A tryptophan at the end of a helix sits at the centre of this site, with tyrosines and a run of basic and polar side chains nearby. It belongs to the target, a RelE/ParE family toxin of a type II toxin-antitoxin system from Chitinophagaceae, and the binder is an antibody Fv.

Target sequence: MPKYFITKKAVEDLTAIWEYTFETWSERQADKYYAMLAATFEQILEHPEMGKKYPEVDAGLMGLRVGKHIVFYRMMPANDIEVIRILHQSMDLKSRMEE

Starting design: VH: EVQLVESGGGLIQPGGSLRLSCVVSGFISKYDLLSWIRQAPGKGLEWVSVIDYGGATDYADSVKGRFTISRDSSQNTLYLQMNSLRAEDTAVYYCARKKKHHSAWGQGTLVTVSS VL: DIQMTQSPSPLSASVGDRVTITCQASQDIDDDLNWYQQKPGKAPKLLIHDATSLQAGVPSRFSGSGSGTDFTFTISSLQPEDIATYYCQQDDIFSITFGGGTKVEIK

Here is the predicted structure of the unmutated complex.
Amino acid sequence: MPKYFITKKAVEDLTAIWEYTFETWSERQADKYYAMLAATFEQILEHPEMGKKYPEVDAGLMGLRVGKHIVFYRMMPANDIEVIRILHQSMDLKSRMEE
Amino acid sequence: EVQLVESGGGLIQPGGSLRLSCVVSGFISKYDLLSWIRQAPGKGLEWVSVIDYGGATDYADSVKGRFTISRDSSQNTLYLQMNSLRAEDTAVYYCARKKKHHSAWGQGTLVTVSS
Amino acid sequence: DIQMTQSPSPLSASVGDRVTITCQASQDIDDDLNWYQQKPGKAPKLLIHDATSLQAGVPSRFSGSGSGTDFTFTISSLQPEDIATYYCQQDDIFSITFGGGTKVEIK
């Protein structure tokens, strides 16, 4: 059975997005947006090919746009997925990925 | 208390370019947004653009591709670069700080686009 | 985009009257709605946030109610200094839109 894994950095990204949305918009919108991002991990697992390739950022990196963010992931053996980062679509992706 | 002061408005011909500035004084947190909001003469308010602490931006469809929001973190200054200006861009342009809500606004600067 | 329909506009009332302005969203926005007052030549001022919460320093004659798609702004007893245009504004992460405004005049 394929599984997804989330890096420590991606968990930090999720937490920061929730905190940002809570402080900037509202708690209800933060919960809704977080749920939308988290639901995407299951979608990627079912259809890992639906993402766009980002070789200009890192080799083998895939990304799927969700709301205002891109969920970055890699395909792993046994059709497993690793979520690497979740970054705002207008950010300097290469710089932020290297953090 | 946050204070915002806009400048750079003026009269410009259609197709021209103009850069607005907004000097922000007071505390701005990493959760705050800085926005441009405009109001055409005799009309209602229209959100234009936003930038966050990390430099992420968003734009209203009516200005996307023509306007660029930016900030200089060292001077706490917000900019709006306006290119390919049209008559419908004529408005008073406000900068505002969103801390949950747009609760702090500048006085506005008038941009008139006329042939 | 979420459309905001505001009524009435304009509105004439006497000092001391109860004034009611309505705002309707094209889709459910829960309580993510704000009310602003704008006097001529001035920037807008936030009065009510999150549909019902009064901003600090705003007189208690101002109130807001509603959730979902239908919202109401009320001035319980209109004062001369309340002559202004009032805007509702929905505050969604994907879209920020204002109502068309309601100009309140003393008759």
């Amino acid at each position: 059975m394929p599984k997804y894994f989330i890096t420590k950095k991606a968990v930090e990204d999720l937490t920061a997005i929730w905190e940002y949305t809570f402080e900037t918009w509202s708690e209800r919108q933060a919960d809704k947006y977080y749920a939308m991002l988290a639901a995407t991990f299951e979608q990627i697992l079912e259809h890992p090919e639906m993402g766009k390739k980002y070789p200009e950022v890192d080799a083998g990196l895939m990304g799927l746009r969700v709301g205002k963010h891109i969920v970055f992931y890699r395909m792993m053996p046994a059709n497993d997925i690793e979520v690497i980062r979740i970054l705002h679509q207008s950010m300097d992706l290469k710089s932020r990925m290297e953090e | 208390e946050v204070q915002l002061v806009e400048s750079g408005g003026g009269l410009i011909q259609p197709g021209g370019s103009l850069r607005l500035s907004c000097v922000v004084s007071g505390f701005i947190s990493k959760y705050d947004l800085l926005s441009w909001i405009r109001q055409a003469p005799g009309k209602g308010l229209e959100w234009v653009s936003v930038i966050d602490y990390g430099g992420a931006t968003d734009y209203a469809d009516s200005v996307k591709g023509r306007f660029t929001i930016s900030r200089d973190s060292s001077q706490n200054t917000l900019y709006l670069q306006m290119n390919s200006l049209r008559a419908e861009d004529t408005a008073v342009y406000y900068c505002a700080r969103k801390k949950k809500h747009h609760s702090a606004w500048g006085q506005g600067t008038l941009v008139t686009v006329s042939s | 985009d979420i459309q905001m329909t505001q009524s009435p506009s304009p509105l004439s009332a006497s000092v001391g009257d109860r004034v009611t302005i309505t705002c309707q969203a094209s889709q459910d926005i829960d309580d993510d709605l704000n009310w602003y007052q704008q006097k001529p030549g001035k920037a807008p001022k936030l009065l009510i946030h999150d549909a019902t919460s009064l901003q600090a320093g705003v007189p208690s004659r101002f109130s807001g109610s509603g959730s979902g798609t239908d919202f109401t702004f009320t001035i319980s007893s209109l004062q001369p200094e309340d002559i202004a245009t009032y805007y509702c504004q929905q505050d969604d992460i994907f879209s920020i839109t204002f109502g068309g405004g309601t100009k309140v005049e003393i008759k």

Every structure and outcome here is computed, and none is measured. Numbering runs sequentially along each chain, without an antibody numbering scheme. Antibody residues are marked heavy or light, and the others are the toxin's.

At the start, both chains surround the toxin's Trp25. The heavy chain also covers Glu19 to Thr24 and reaches Lys68, His88 and Ser90, while the light chain meets Arg28, Gln29, Tyr33 and Lys68.

## Candidate 1: heavy 57, light 30

Tyrosines in place of heavy Thr57 and light Asp30 leave predicted binding about the same. Heavy Tyr57 keeps the backbone hydrogen bond to Ser90 and adds packing there. Light Tyr30 still lies against Arg28 but gives up the salt bridge, and some light-chain packing on Trp25 goes. Gains and losses may cancel, and the starting design remains the current lead.

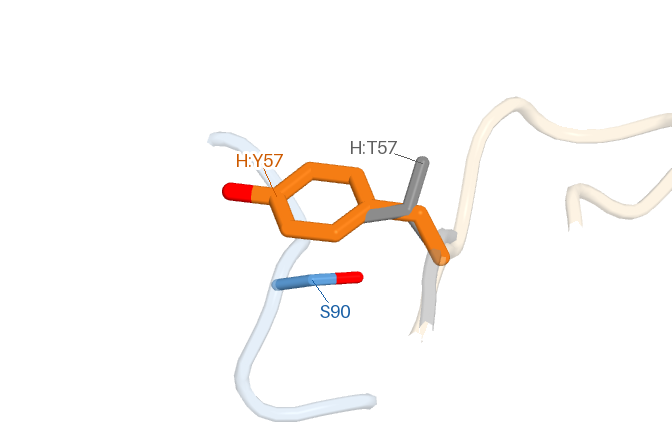
Tyrosine in place of heavy Thr57 beside Ser90, with the old side chain gray, the new one orange and the toxin's residues blue. These views use one predicted model apiece and draw its polar contacts as dashes; a bond that most other predictions lack is treated as absent in the text.

## Candidate 2: light 93

Alanine in place of light Ile93 is predicted to destabilize the complex severely. The isoleucine, in CDR-L3, rests against Trp25, Tyr33 and Lys68, and its backbone bonds to Gln29 and Lys68. The alanine variant cannot be placed reliably on the toxin. A methyl group is probably too small to fill this space.

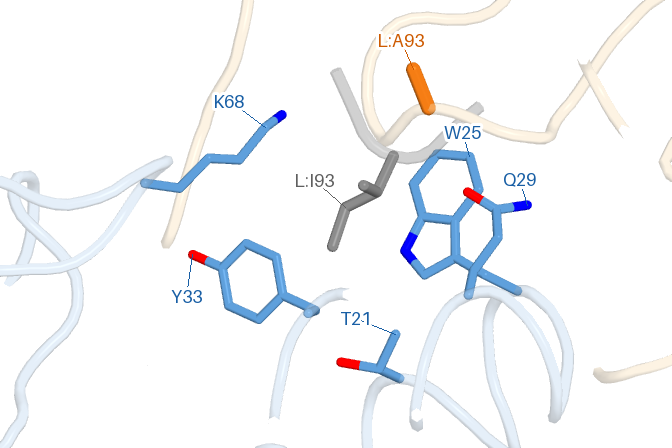
Alanine in place of light Ile93, laid onto the earlier pose among Trp25, Gln29, Tyr33 and Lys68.

## Candidate 3: heavy 31 and 56

With phenylalanine in place of heavy Tyr31 and isoleucine in place of heavy Ala56, predicted affinity holds steady. Heavy Phe31 touches Glu19, Tyr20 and Glu23 as the tyrosine does, suggesting that the hydroxyl matters little. Heavy Ile56 stays on His88, while nearby backbone bonds to Ser90 and Arg96 disappear. Neither substitution is kept.

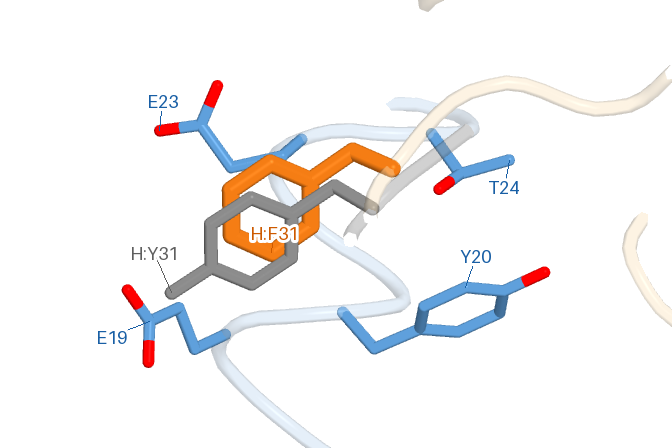
Phenylalanine in place of heavy Tyr31, with Glu19, Tyr20, Glu23 and Thr24.

## Candidate 4: heavy 54, light 93

Phenylalanine in place of heavy Gly54, together with leucine in place of light Ile93, is predicted to improve binding. In CDR-H2, a backbone bond to Arg96 gives way to ring packing against Tyr20 and His88. Light Leu93 keeps Tyr33 and the backbone bond to Gln29, but leaves Trp25 and Lys68 for Lys32, which also gains a salt bridge from light Asp92. These contacts may outweigh lost heavy-chain hydrogen bonds to Thr24 and Ser90, though neither substitution can be credited alone. This becomes the current lead.

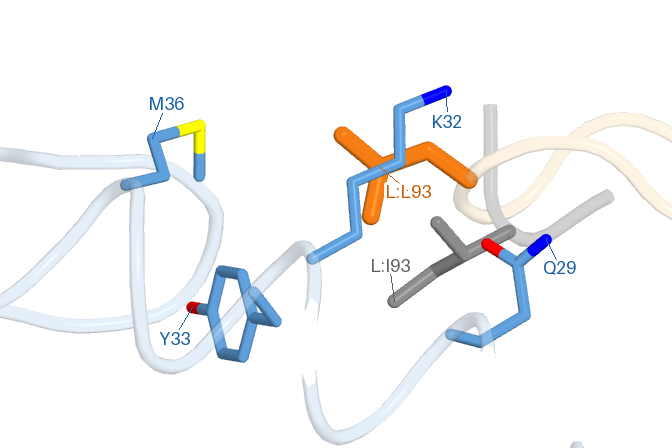
Leucine in place of light Ile93 near Gln29, Lys32, Tyr33 and Met36, with the old binder laid onto the new pose.

## Candidate 5: heavy 50, light 31

With proline in place of heavy Val50 and glutamate in place of light Asp31, predicted affinity rises. The proline gives up the valine's contact with Trp25. In CDR-L1, the aspartate has no steady partner, whereas the longer glutamate forms a salt bridge with Arg28, as light Asp50 now does too. Better pairing with that arginine is a plausible cause, although the proline may contribute indirectly. Both substitutions carry forward.

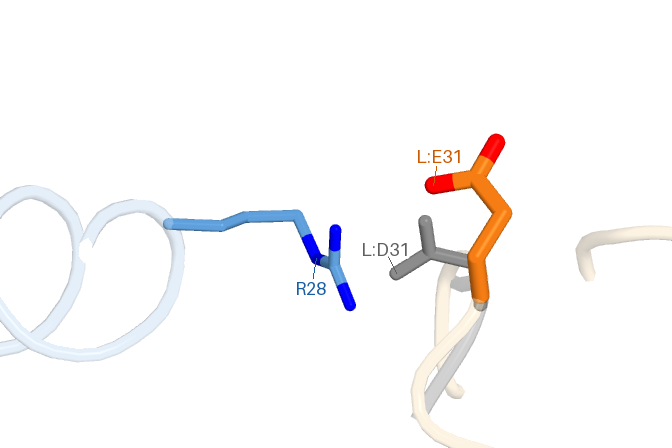
Glutamate in place of light Asp31 beside Arg28, with the old binder laid onto the new pose.

## Candidate 6: heavy 31

Tryptophan in place of heavy Tyr31 is predicted to stabilize the complex. This CDR-H1 residue keeps its packing on Tyr20 and Glu23 and its backbone bond to Thr24, and recovers a Glu19 contact lost in candidate 4. Light Phe94 also reaches Tyr20. The broad indole probably covers more of the helix than either tyrosine or phenylalanine can, and it joins the current lead.

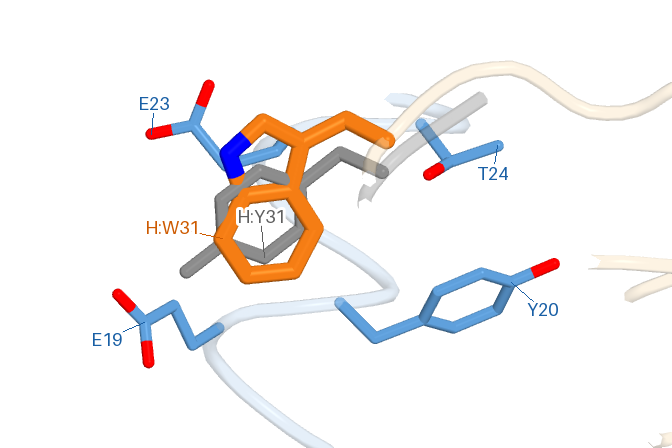
Tryptophan in place of heavy Tyr31, with Glu19, Tyr20, Glu23 and Thr24.

## Candidate 7: light 91 and 94

For lysine in place of light Asp91 and arginine in place of light Phe94, the predicted effect is positive. Light Lys91 stays against Trp25 but loses the backbone bond to Gln29. Light Arg94 leaves Lys68, retains Tyr20, Thr21, Trp25 and Tyr33, and adds a hydrogen bond to Thr21. Arginine may suit this pocket because its flat guanidinium can lie against rings while donating hydrogen bonds. Elsewhere, light Asp92 bonds to Gln29 and the light Asp28 backbone to Lys32. The pair enters the current lead.

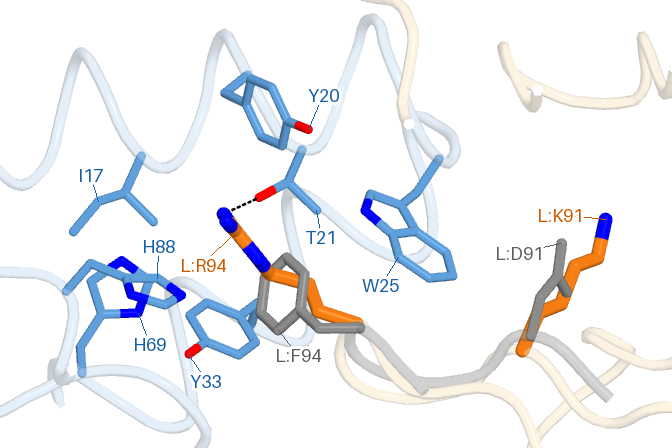
Arginine in place of light Phe94 and lysine in place of light Asp91, with Tyr20, Thr21, Trp25 and Tyr33.

## Candidate 8: heavy 52, light 94

Phenylalanines in place of heavy Asp52 and light Arg94 are predicted to impair binding. Heavy Phe52 keeps Tyr20 and adds His88, and neighbouring heavy Tyr53 gains contacts. Light Phe94, however, loses Trp25 and the Thr21 hydrogen bond while picking up Lys68, His69 and His88. The salt bridge from light Asp50 to Arg28 also goes. The added packing apparently does not repay these losses, and the pair is dropped.

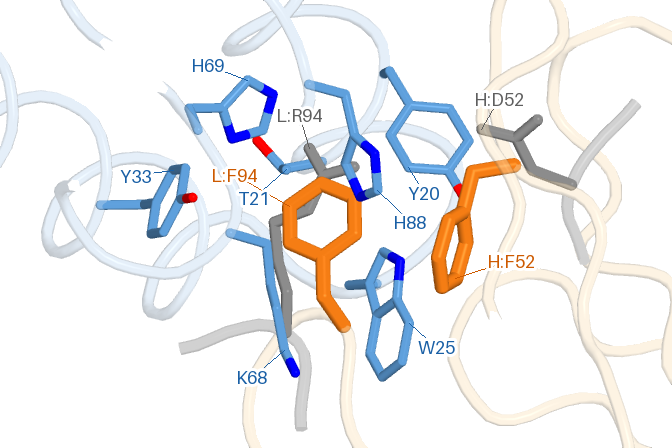
Phenylalanines in place of light Arg94 and heavy Asp52, with Tyr20, Thr21, Trp25, Lys68 and His88.

## Candidate 9: heavy 99, light 32

With proline in place of heavy Lys99 and glutamate in place of light Asp32, predicted affinity falls sharply. Heavy 99 only grazes the toxin in either form. Light Glu32 keeps Gln29 and bonds to Ser26, but both it and light Asp50 lose their salt bridges to Arg28. The cost could lie there or in proline constraining CDR-H3, where heavy Lys100 loses its backbone bond to Thr24.

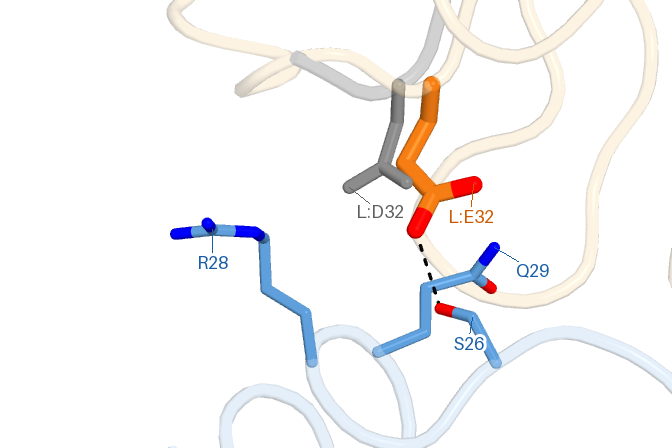
Glutamate in place of light Asp32, with Ser26, Arg28 and Gln29.

## Candidate 10: heavy 55 and 58

Leucine in place of heavy Gly55 and serine in place of heavy Asp58 have a negative predicted effect. Like the glycine, the leucine merely brushes Ser90. The neutral serine cannot keep the aspartate's salt bridge to Lys68, and light-chain hydrogen bonds to Gln29 are lost too. The missing charge pair is a likely cause, though removing a loop glycine may also matter.

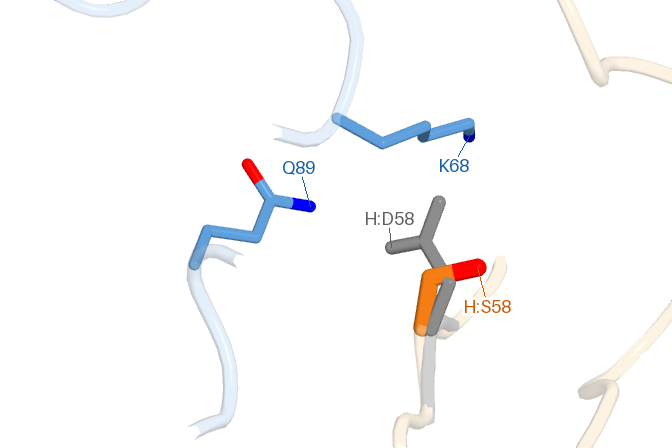
Serine in place of heavy Asp58, with Lys68 and Gln89.

## Candidate 11: heavy 33 and 100

Tryptophan in place of heavy Leu33 and tyrosine in place of heavy Lys100 are predicted to destabilize the complex greatly. Heavy Trp33 adds Tyr20 and Thr24 to the leucine's Trp25 contact, while heavy Tyr100 trades Glu23 for Trp25 and Ser26. The light Asp28 bond to Lys32 is lost, but the contacts do not explain so large a decline.

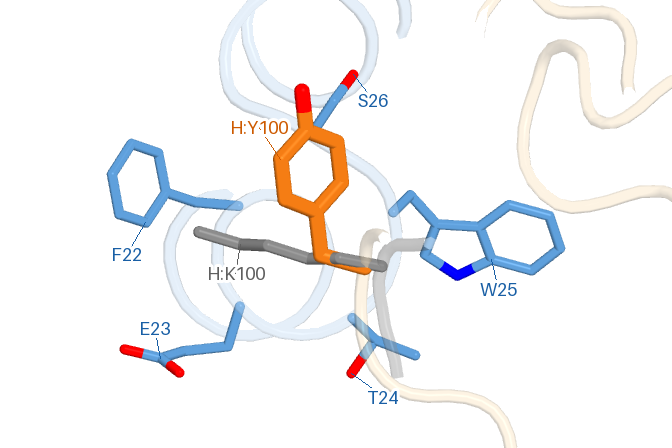
Tyrosine in place of heavy Lys100, along Phe22 to Ser26.

## Candidate 12: light 94

Phenylalanine in place of light Arg94, on its own, is predicted to impair binding severely. The ring still touches Thr21, Trp25 and Tyr33 and reaches Lys68, but loses Tyr20 and cannot hydrogen-bond to Thr21. Light Asp32 and light Asp92 lose their bonds to Gln29, and light Asp28 its bond to Lys32. This reversal isolates the arginine's value in the current lead, which may include holding the neighbouring polar contacts in register.

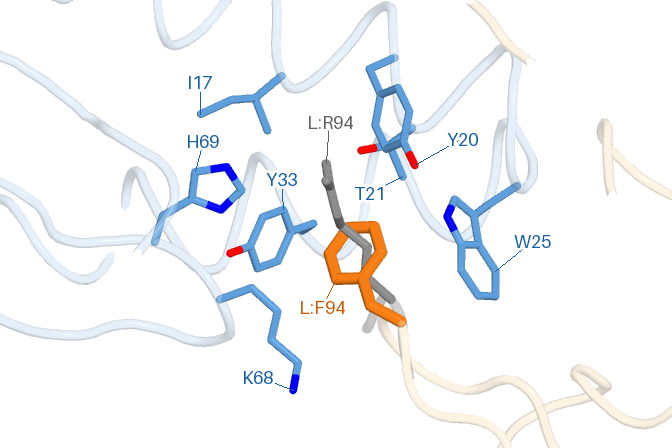
Phenylalanine in place of light Arg94, with Tyr20, Thr21, Trp25, Tyr33 and Lys68.

## Candidate 13: heavy 56, light 94

For asparagine in place of heavy Ala56 and proline in place of light Arg94, the predicted effect is strongly negative. Heavy Asn56 keeps the His88 contact. Light Pro94 sits against Tyr33, Gly67 and Lys68, abandoning Tyr20, Thr21 and Trp25, and the same bonds to Gln29 and Lys32 vanish as in candidate 12. That resemblance points to the loss of arginine as the likelier cause.

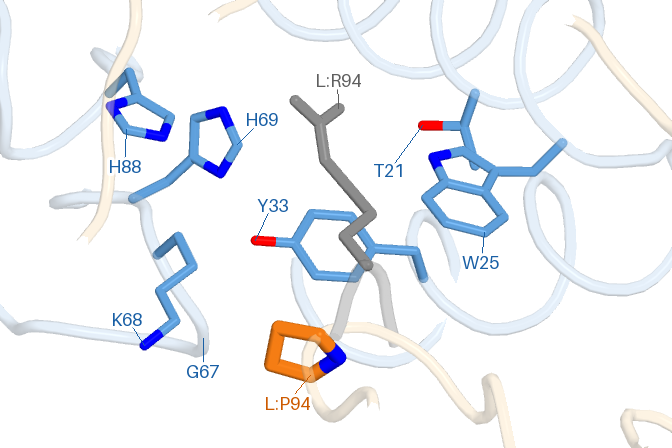
Proline in place of light Arg94, with Thr21, Trp25, Tyr33, Gly67 and Lys68.

## Candidate 14: heavy 100, light 94

Tryptophan in place of heavy Lys100 and leucine in place of light Arg94 leave predicted affinity essentially unchanged. Light Leu94 loses Tyr20 and the Thr21 hydrogen bond, but the surrounding bonds to Gln29 and Lys32 survive. Heavy Trp100 adds packing on Thr24 and bonds to the backbone of Phe22 and Glu23, while heavy Lys99 gains a salt bridge to Glu23. Either leucine is tolerated or these CDR-H3 gains compensate for it. The current lead stands.

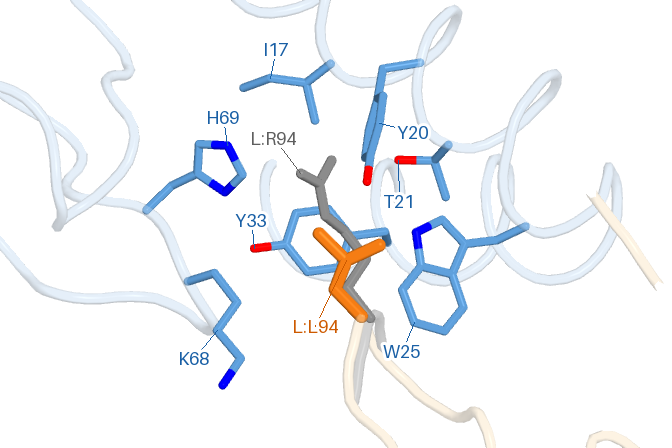
Leucine in place of light Arg94, with Tyr20, Thr21, Trp25, Tyr33 and Lys68.

## Candidate 15: heavy 55, light 92

With arginine in place of heavy Gly55 and tyrosine in place of light Asp92, predicted affinity falls. Heavy 55 remains at the fringe, near Ser90. Light Tyr92 leans on Lys32 but loses the aspartate's salt bridge to it and its hydrogen bond to Gln29. Packing seems a poor exchange for those polar contacts, although the glycine substitution may share the blame.

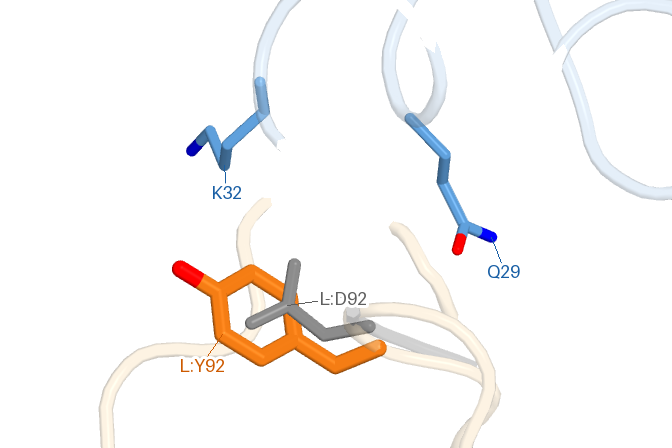
Tyrosine in place of light Asp92, with Gln29 and Lys32.

## Candidate 16: heavy 52 and 55

Proline in place of heavy Asp52 and arginine in place of heavy Gly55 are predicted to destabilize the complex drastically. In the current lead, the aspartate rests on Tyr20 and the glycine skims Ser90. The variant yields no dependable binding geometry, so there are no new contacts to read. Adding a proline while removing a glycine may distort the CDR-H2 turn.

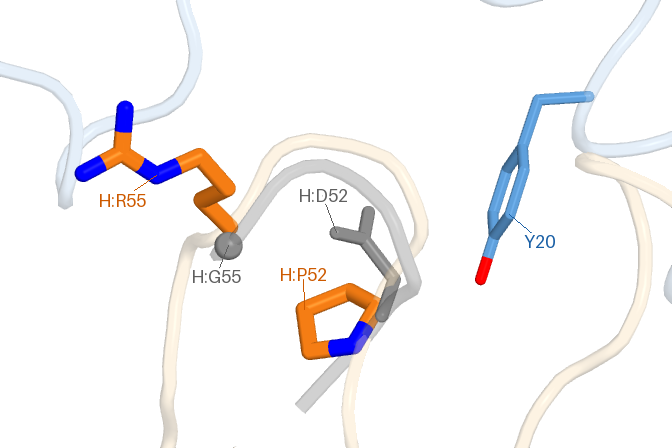
Proline in place of heavy Asp52 and arginine in place of heavy Gly55, with Tyr20.

## Candidate 17: heavy 98, light 32

Histidine in place of heavy Lys98 and tryptophan in place of light Asp32 are predicted to impair binding. The histidine loses the lysine's packing on Trp25 and hardly reaches Thr24. Light Trp32 spreads over Arg28, Gln29 and Lys32, but salt bridges to Arg28 and hydrogen bonds to Gln29 disappear, both here and from nearby residues. Either loss could account for the result.

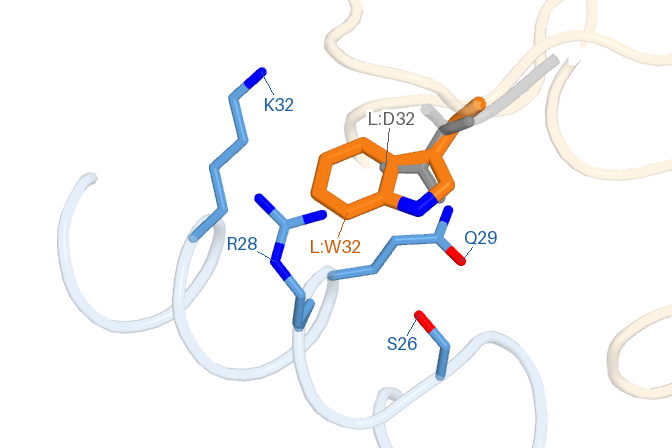
Tryptophan in place of light Asp32, with Ser26, Arg28, Gln29 and Lys32.

## Candidate 18: light 95

Aspartate in place of light Ser95 has a neutral predicted effect. The serine makes only glancing contact with Trp25 and Lys68, whereas the aspartate packs against Lys68 and forms a salt bridge. That lysine already pairs with heavy Asp58, so another acid may add little. The substitution is not kept.

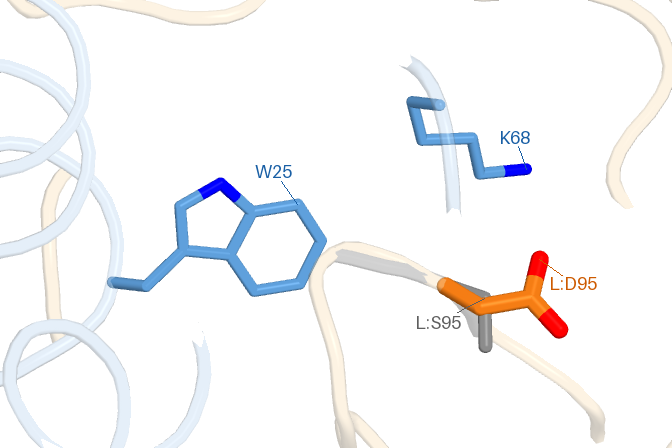
Aspartate in place of light Ser95, with Trp25 and Lys68.

## The resulting design

Candidate 7 is the best overall, with predicted binding far better than at the start. It carries heavy Trp31, heavy Pro50 and heavy Phe54, together with light Glu31, light Lys91, light Leu93 and light Arg94, and its interface is modelled with confidence.

Final design: VH: EVQLVESGGGLIQPGGSLRLSCVVSGFISKWDLLSWIRQAPGKGLEWVSPIDYFGATDYADSVKGRFTISRDSSQNTLYLQMNSLRAEDTAVYYCARKKKHHSAWGQGTLVTVSS VL: DIQMTQSPSPLSASVGDRVTITCQASQDIDEDLNWYQQKPGKAPKLLIHDATSLQAGVPSRFSGSGSGTDFTFTISSLQPEDIATYYCQQKDLRSITFGGGTKVEIK

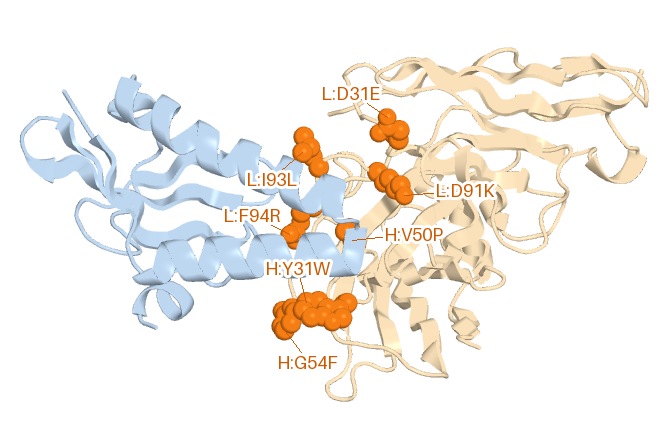
The whole final complex, with the toxin pale blue, the antibody pale orange and the side chains that differ from the start as orange spheres.

## What this toxin wants from a binder

The predictions favor close packing around the toxin's aromatic residues. Heavy Leu33, heavy Lys98, light Lys91 and light Ile96 surround Trp25, and a tryptophan at heavy 31 covers Glu19, Tyr20 and Glu23. Light 93 appears to need a sizeable aliphatic side chain against Tyr33. At light 94 they favor arginine, which lies among the rings and bonds to Thr21. Leucine keeps pace there, but is seen only alongside heavy Trp100.

Around that core, the predictions favor acids: light 31, 32 and 50 facing Arg28, light 92 facing Gln29 and Lys32, and heavy 58 facing Lys68. The charge at light 30 seems more dispensable, at least in the starting design, and a further acid near Lys68 brings no clear gain.

The clearest things to avoid are alanine at light 93 and a return to phenylalanine at light 94. On the weaker evidence of paired substitutions, the predictions also disfavor replacing light Asp32, light Asp92, heavy Asp58 or heavy Gly55, putting proline at heavy 52, heavy 99 or light 94, and placing large rings at heavy 33 and 100 together.